Designing a nanobody against an Aneurinibacillus antitoxin

The target is a ribbon-helix-helix domain protein, the antitoxin component of an Aneurinibacillus toxin-antitoxin system.

Target sequence: MSEKRMRKSPATAIQREVNKRKKSEWIESAWPVFKAERFEMAGALFDCEANAELTKQEVKQKLDAYLHPKEDKNVNSTN

Starting nanobody, numbered sequentially along the chain: QVQLVESGGGLVQPGGRLRLSCAASGFTDDAYSMQWYRQSPGTERELVAAIGMGGDFIDYGDSVKGRFTISRDNAKTTVYLEMNSLKPEDTATYYCSARRRSPYYWGRGTQVTVSS

The predicted pose of the binder on its target:
């Protein structure tokens, strides 16, 4: 009796809160979730495996690093 | 120096076809996405098509989906926009852009005019 209740409640809630999605799903949600273009998200996640699963936090970190890199390595960026 | 050079624009009748090319040089590798944008006088620049690094991501604007095709060569230095079933509404200056992690790189644009 009690084992069934414990199994259903806490595990389900925890799994939903630590929600990983596939790379392709994050690209599809680029605008509604992050206000980024789909191709920008695809670029940010390019080095991830096609079947990679990531949390929203991991995706946010990769996207921010992609959109706002520190400094150009070579001085000859287009300007 | 990174350079993007568009070509293939011109005057065409409605229902016609054009193929735009964008040649990229000055990149040290092919790890950049490429996009086509267009702009008519008095309008905002709009995304037409995008192709990701390695060619595995492709997207289109709603107004051109099904009529335009973006592709990238094996060397990843040239991107094409195949434009079919052209309409007067497609008249614009078409710009190529590239992105890897820095600001966008832009070409000077090529004119496409669809008119009787």
């Amino acid at each position: 009796m009690s084992e069934k209740r414990m199994r259903k409640s806490p595990a389900t809630a925890i799994q939903r809160e630590v929600n990983k999605r596939k790379k392709s799903e994050w690209i599809e949600s680029a605008w509604p979730v992050f206000k980024a273009e789909r191709f920008e998200m695809a670029g940010a996640l390019f080095d991830c495996e096609a079947n990679a699963e990531l949390t929203k936090q991991e995706v946010k970190q990769k996207l921010d690093a992609y959109l706002h890199p520190k400094e150009d390595k070579n001085v000859n960026s287009t300007n | 120096q990174v350079q993007l050079v568009e070509s293939g624009g011109g005057l065409v009748q409605p229902g016609g076809r054009l193929r735009l090319s964008c040649a990229a040089s000055g990149f040290t590798d092919d790890a950049y996405s490429m996009q086509w944008y267009r702009q008519s006088p008095g309008t905002e620049r709009e995304l037409v098509a995008a192709i990701g690094m390695g060619g595995d991501f492709i997207d289109y604007g709603d107004s051109v989906k099904g009529r335009f095709t973006i592709s990238r060569d094996n060397a990843k230095t040239t991107v094409y926009l195949e434009m079919n079933s052209l309409k007067p509404e497609d008249t614009a200056t078409y710009y190529c852009s590239a992105r890897r992690r820095s600001p966008y790189y832009w070409g000077r644009g090529t004119q496409v005019t669809v008119s009787s």

All structures and outcomes here are computed by a model, and none has been verified by experiment.

Step 1. What does D59L do in the binder's CDR2? The starting design has no reliable placement on the target, so D59 has no known partner.

Result: The design ranks worse and the start remains the running best. With leucine replacing the acid, the placement is still uncertain, so contacts cannot explain the loss.

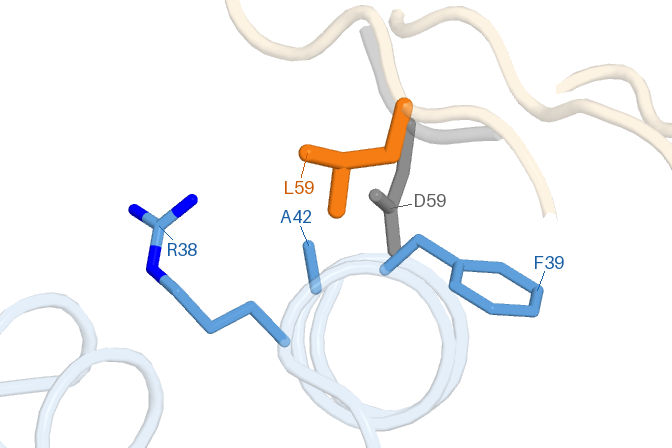
D59L near target R38, F39 and A42, with the old binder overlaid on the new pose, the old side chain gray, the new one orange and target residues blue. Throughout, dashed lines are the polar contacts of just the one model drawn; a bond that most other predictions lack is treated as absent in the text.

Step 2. What about Q35D in CDR1, with R99A and Y104F in CDR3? None of the old residues has a contact that can be trusted.

Result: This is a predicted loss, and the mutations are dropped. The binder again finds no settled position, leaving the cause unclear.

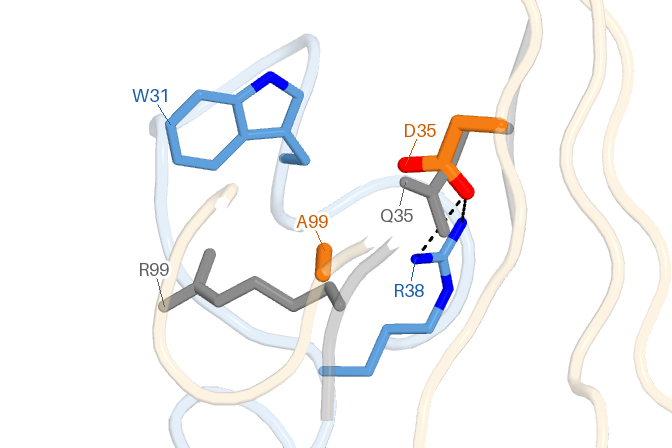
R99A and Q35D near target W31 and R38, with the old binder overlaid on the new pose.

Step 3. How does G52L fare? This CDR2 glycine has no side chain and no established contact.

Result: It ranks better and becomes the running best. The binder now has a credible pose, with L52 against target A42. Alanine's small side chain leaves room for a larger nonpolar partner, and leucine probably provides an anchor there.

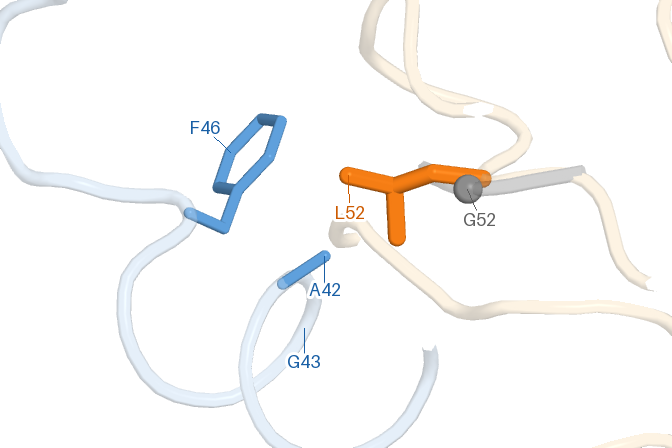
G52L with target A42, G43 and F46.

Step 4. What happens with A50V? In CDR2, A50 rests against target F39.

Result: The predicted loss is large, so alanine stays. The model can no longer place the binder with confidence. Branched valine may crowd a space that the F39 ring needs.

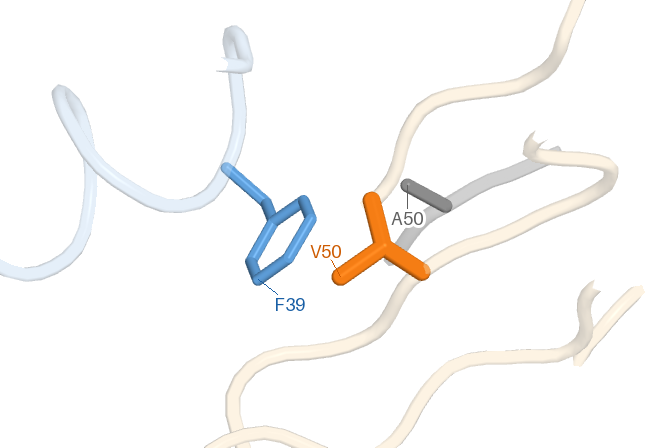
A50V beside target F39.

Step 5. What is the effect of R101Y? This CDR3 arginine lies against target Y66.

Result: The mutation is predicted to be harmful and is not kept. Y101 meets target P69 instead, and binder L52 gains target G43, but binder R99 stops packing against target Y66 and L67. The ring may draw the loop away from those more useful contacts.

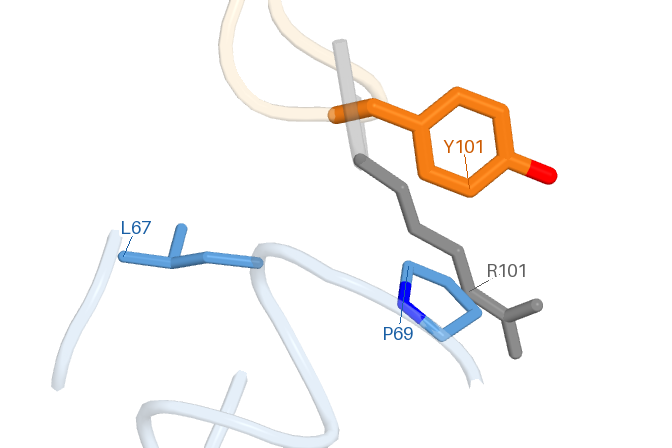
R101Y near target L67 and P69, with the old binder overlaid on the new pose.

Step 6. How does L52F compare? Binder L52 currently touches target A42.

Result: Phenylalanine ranks worse, and leucine is retained. The pose becomes uncertain, suggesting that a broad, rigid ring fits this spot less well than a smaller aliphatic side chain.

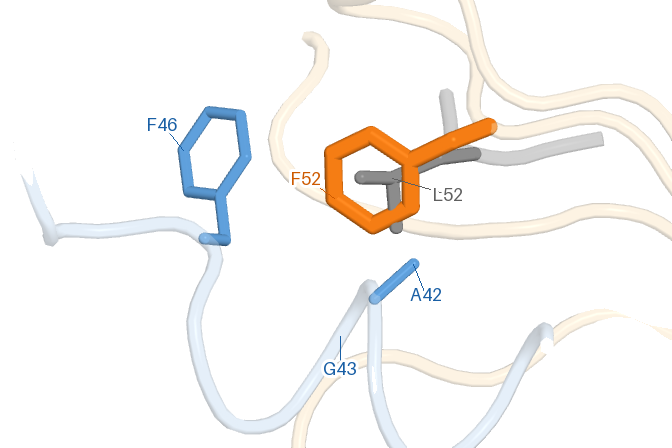
L52F with target A42, G43 and F46.

Step 7. What follows from S33G, R100D and R101K together? In CDR1, S33 contacts target F39, while in CDR3, R100 grazes target Y66 and R101 leans on it.

Result: The set is predicted to be deleterious and is discarded. The binder moves, and its L52 gains target G43, but G33 and D100 have no consistent partners and K101 only brushes target Y66 and P69. Thinner packing around F39 and Y66 could be responsible, though no mutation can be singled out.

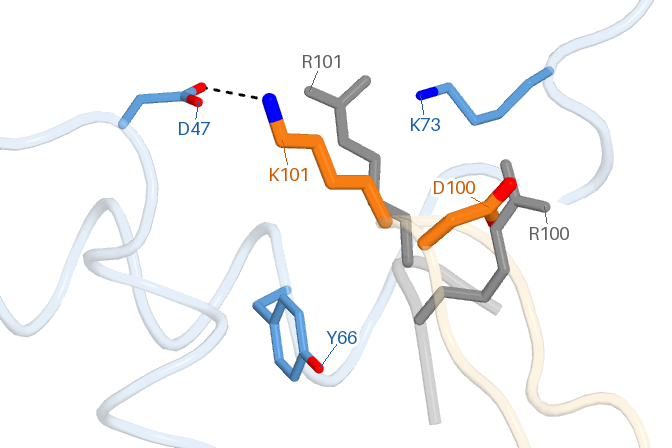
R101K and R100D with target D47, Y66 and K73.

Step 8. What do Y32F, S33G and R99E do? In CDR1, Y32 skims target Y66 and S33 touches target F39. R99 lies against target F39, Y66 and L67, hydrogen bonding to Y66 through its own backbone and also to the backbone of L67.

Result: The design ranks far worse, leaving the running best unchanged. No dependable pose remains. Glutamate might be repelled by target E40 and would give up arginine's hydrogen-bond donors, but the other mutations may also contribute.

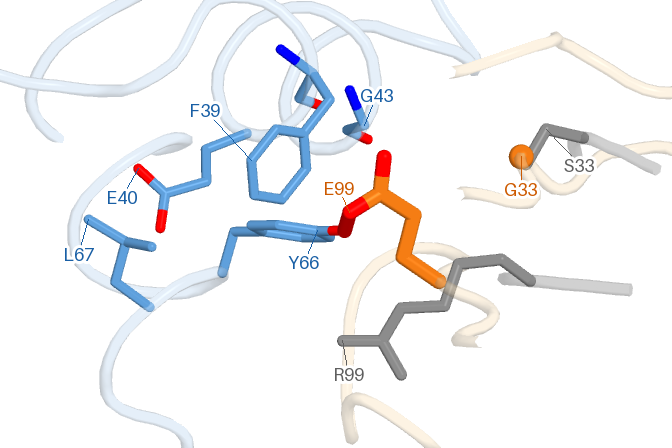
R99E and S33G with target F39, E40, G43, Y66 and L67.

Step 9. How does the binder respond to G54V, R99Y and R101G? G54 in CDR2 just reaches target F46, R99 spans target F39, Y66 and L67, and R101 rests on Y66.

Result: A large predicted gain carries all three into the running best. V54 sits against target F46, Y99 packs with target Y66 and L67 and hydrogen bonds to their backbones, and G101 lightly touches target Y66 and P69. Elsewhere, binder Y32 settles on Y66 and L52 on target G43, although binder A31 leaves F46 and binder K65 approaches the similarly charged target R38. Better nonpolar packing and a more flexible CDR3 plausibly help, but the credit cannot be divided.

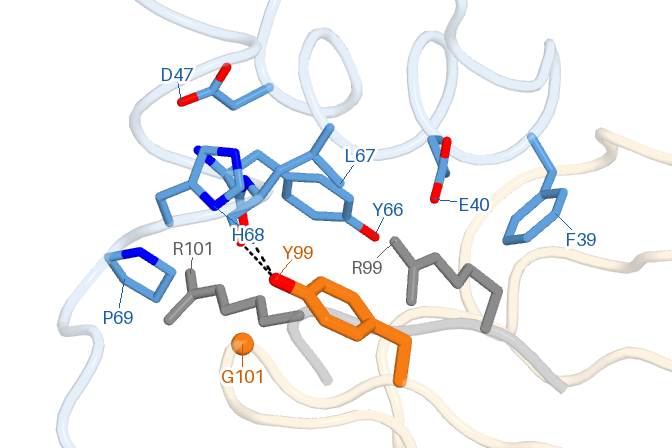
R99Y and R101G with target F39, E40, Y66, L67 and P69.

Step 10. What comes of L52Q, Y99L and Y104H? L52 covers target A42 and G43, Y99 packs and hydrogen bonds with target Y66 and L67, and Y104 contacts target F39 while hydrogen bonding to target E40.

Result: The combination is predicted to be very harmful and is set aside. The binder loses its defined placement. Making position 52 polar and removing both tyrosines probably disrupts several supports at once.

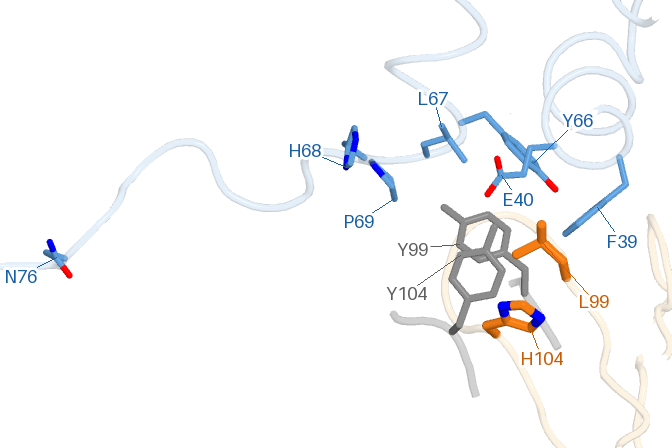
Y99L and Y104H with target F39, E40, Y66 and L67.

Step 11. What about A31R in CDR1, with S102A and P103V in CDR3? None of the old residues touches the target consistently.

Result: The design ranks better and takes over as the running best. In a shifted pose, R31 lies against target F46 and A102 against target L67, while V103 has no steady partner. Binder Y99 gains packing with target F39 and E40 and a hydrogen bond to E40, giving up its bond to the target Y66 backbone. Binder Y32 loosens from Y66, and binder K65 moves clear of target R38. The added packing and reduced repulsion may explain the gain, which belongs to the set as a whole.

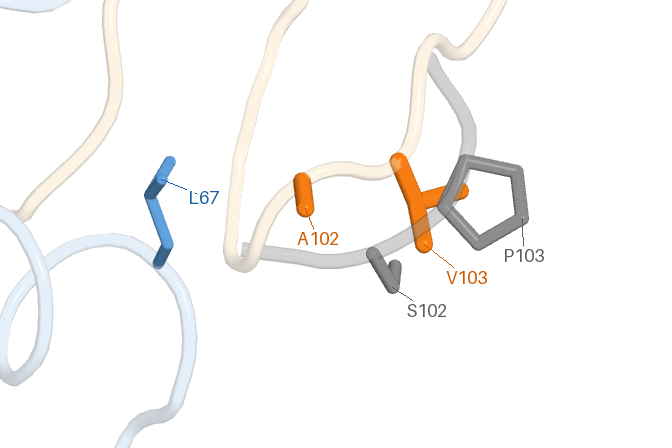
S102A and P103V near target L67, with the old binder overlaid on the new pose.

Step 12. How does Y99R perform by itself? Y99 now touches target F39, E40 and L67 and hydrogen bonds to E40.

Result: Restoring arginine is a predicted loss, so tyrosine stays. R99 still contacts F39 and E40, forming a salt bridge with the latter, and binder A102 gains a backbone-to-backbone hydrogen bond with L67. However, position 99 no longer packs against L67. Tyrosine's mix of ring and hydroxyl appears to suit this site better than a charge pair.

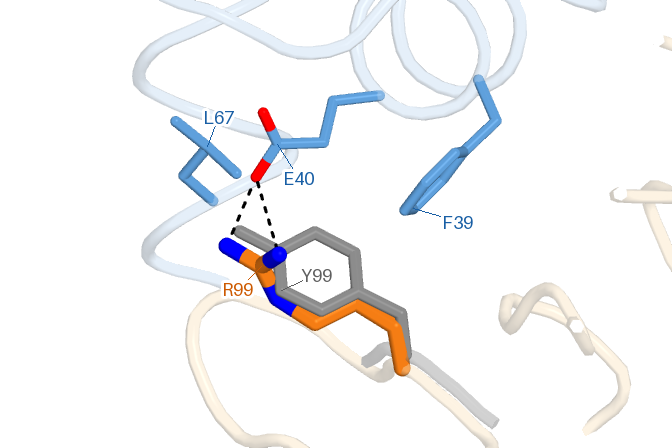
Y99R with target F39, E40 and L67.

Step 13. What do R31P, F57L and Y99S bring? R31 touches target F46, F57 in CDR2 nestles among target I27, R38, F39 and A42, and Y99 reaches target F39, E40 and L67.

Result: They rank worse and are not adopted. P31 has no stable contact, L57 keeps only R38 and F39, and S99 merely grazes F39. The binder shifts, bringing its V2 and L4 onto target V75 and its Y32 onto target Y66, while its L52 leaves target G43. The smaller side chains likely lose more at the center than is gained at the edge.

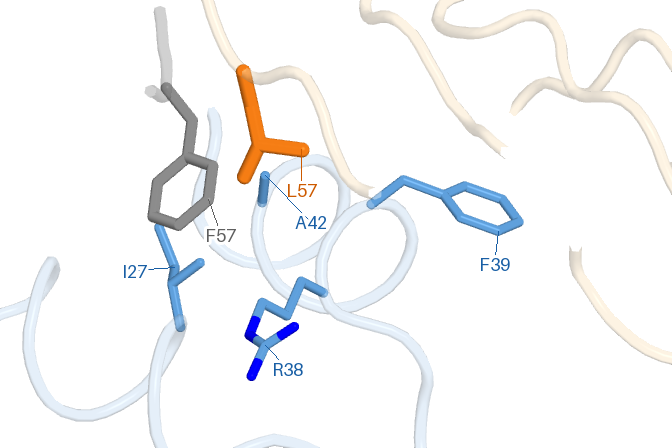
F57L with target I27, R38, F39 and A42.

Step 14. What does F57Q do alone? The F57 ring contacts target I27, R38, F39 and A42.

Result: It ranks far worse, and phenylalanine is kept. The pose changes and Q57 makes only slight contact with A42. A flexible, polar amide seems a poor substitute for a ring in this largely nonpolar site.

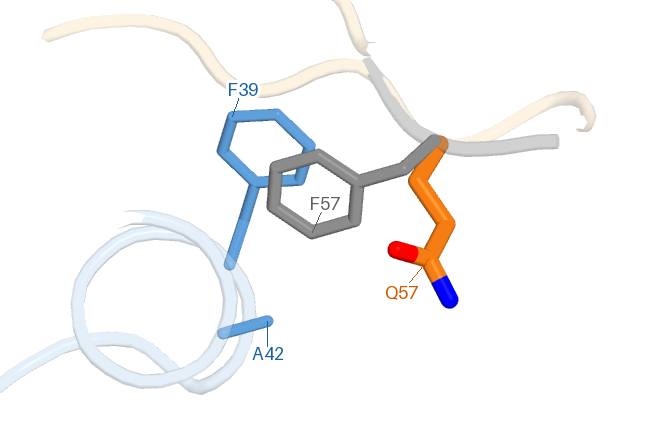
F57Q near target F39 and A42, with the old binder overlaid on the new pose.

Step 15. And F57S? It replaces the same ring, between target I27, R38, F39 and A42, with a short polar side chain.

Result: The predicted loss is again large, and F57 remains. The binder moves and S57 scarcely reaches A42. Since both long and short polar residues fare badly, the missing hydrophobic surface is the likely cause.

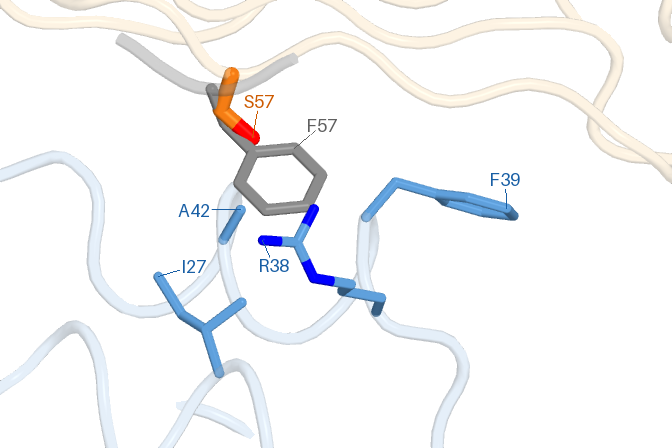
F57S with target I27, R38, F39 and A42.

Step 16. What is the effect of Y32I? Binder Y32 has only a glancing contact with target Y66.

Result: The mutation is predicted to be neutral, and the running best keeps tyrosine. I32 touches Y66 just as lightly, while binder R31 gains packing with Y66 and a hydrogen bond to the target G43 backbone. These additions make no clear difference, and position 32 appears peripheral in this pose.

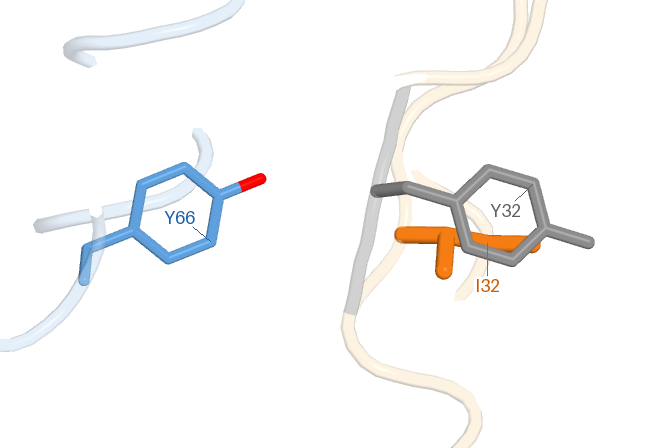
Y32I beside target Y66.

The best design overall comes from step 11. It carries A31R, G52L, G54V, R99Y, R101G, S102A and P103V, ranks far better than the start and has a confidently predicted interface.

Final sequence: QVQLVESGGGLVQPGGRLRLSCAASGFTDDRYSMQWYRQSPGTERELVAAILMVGDFIDYGDSVKGRFTISRDNAKTTVYLEMNSLKPEDTATYYCSAYRGAVYYWGRGTQVTVSS

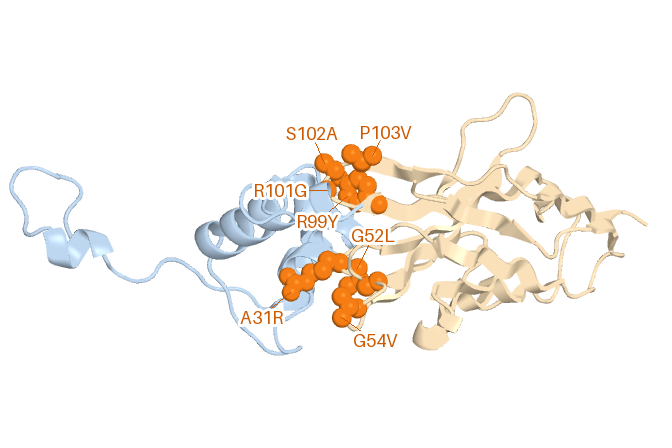
The final complex, with the target pale blue, the binder pale orange and side chains that differ from the start shown as orange spheres.

What does this target want from a binder? The predictions favor close, mostly nonpolar packing around target F39, which is surrounded by binder Q35, framework L47, A50, F57, Y99 and Y104. They favor phenylalanine at binder position 57, reaching target I27, R38 and A42 as well, a small alanine at 50, and leucine at 52 over target A42 and G43. At 99 they prefer tyrosine, which packs against target L67 and hydrogen bonds to target E40.

Around this core, binder D59 forms a salt bridge with target R38, binder R31 and V54 cover target F46, and binder A102 meets L67, although the last three are never tested alone. The predictions argue against polar residues at 57, extra bulk at 50 or 52, leucine at 59, tyrosine at 101, and trading the ring at 99 for a salt bridge.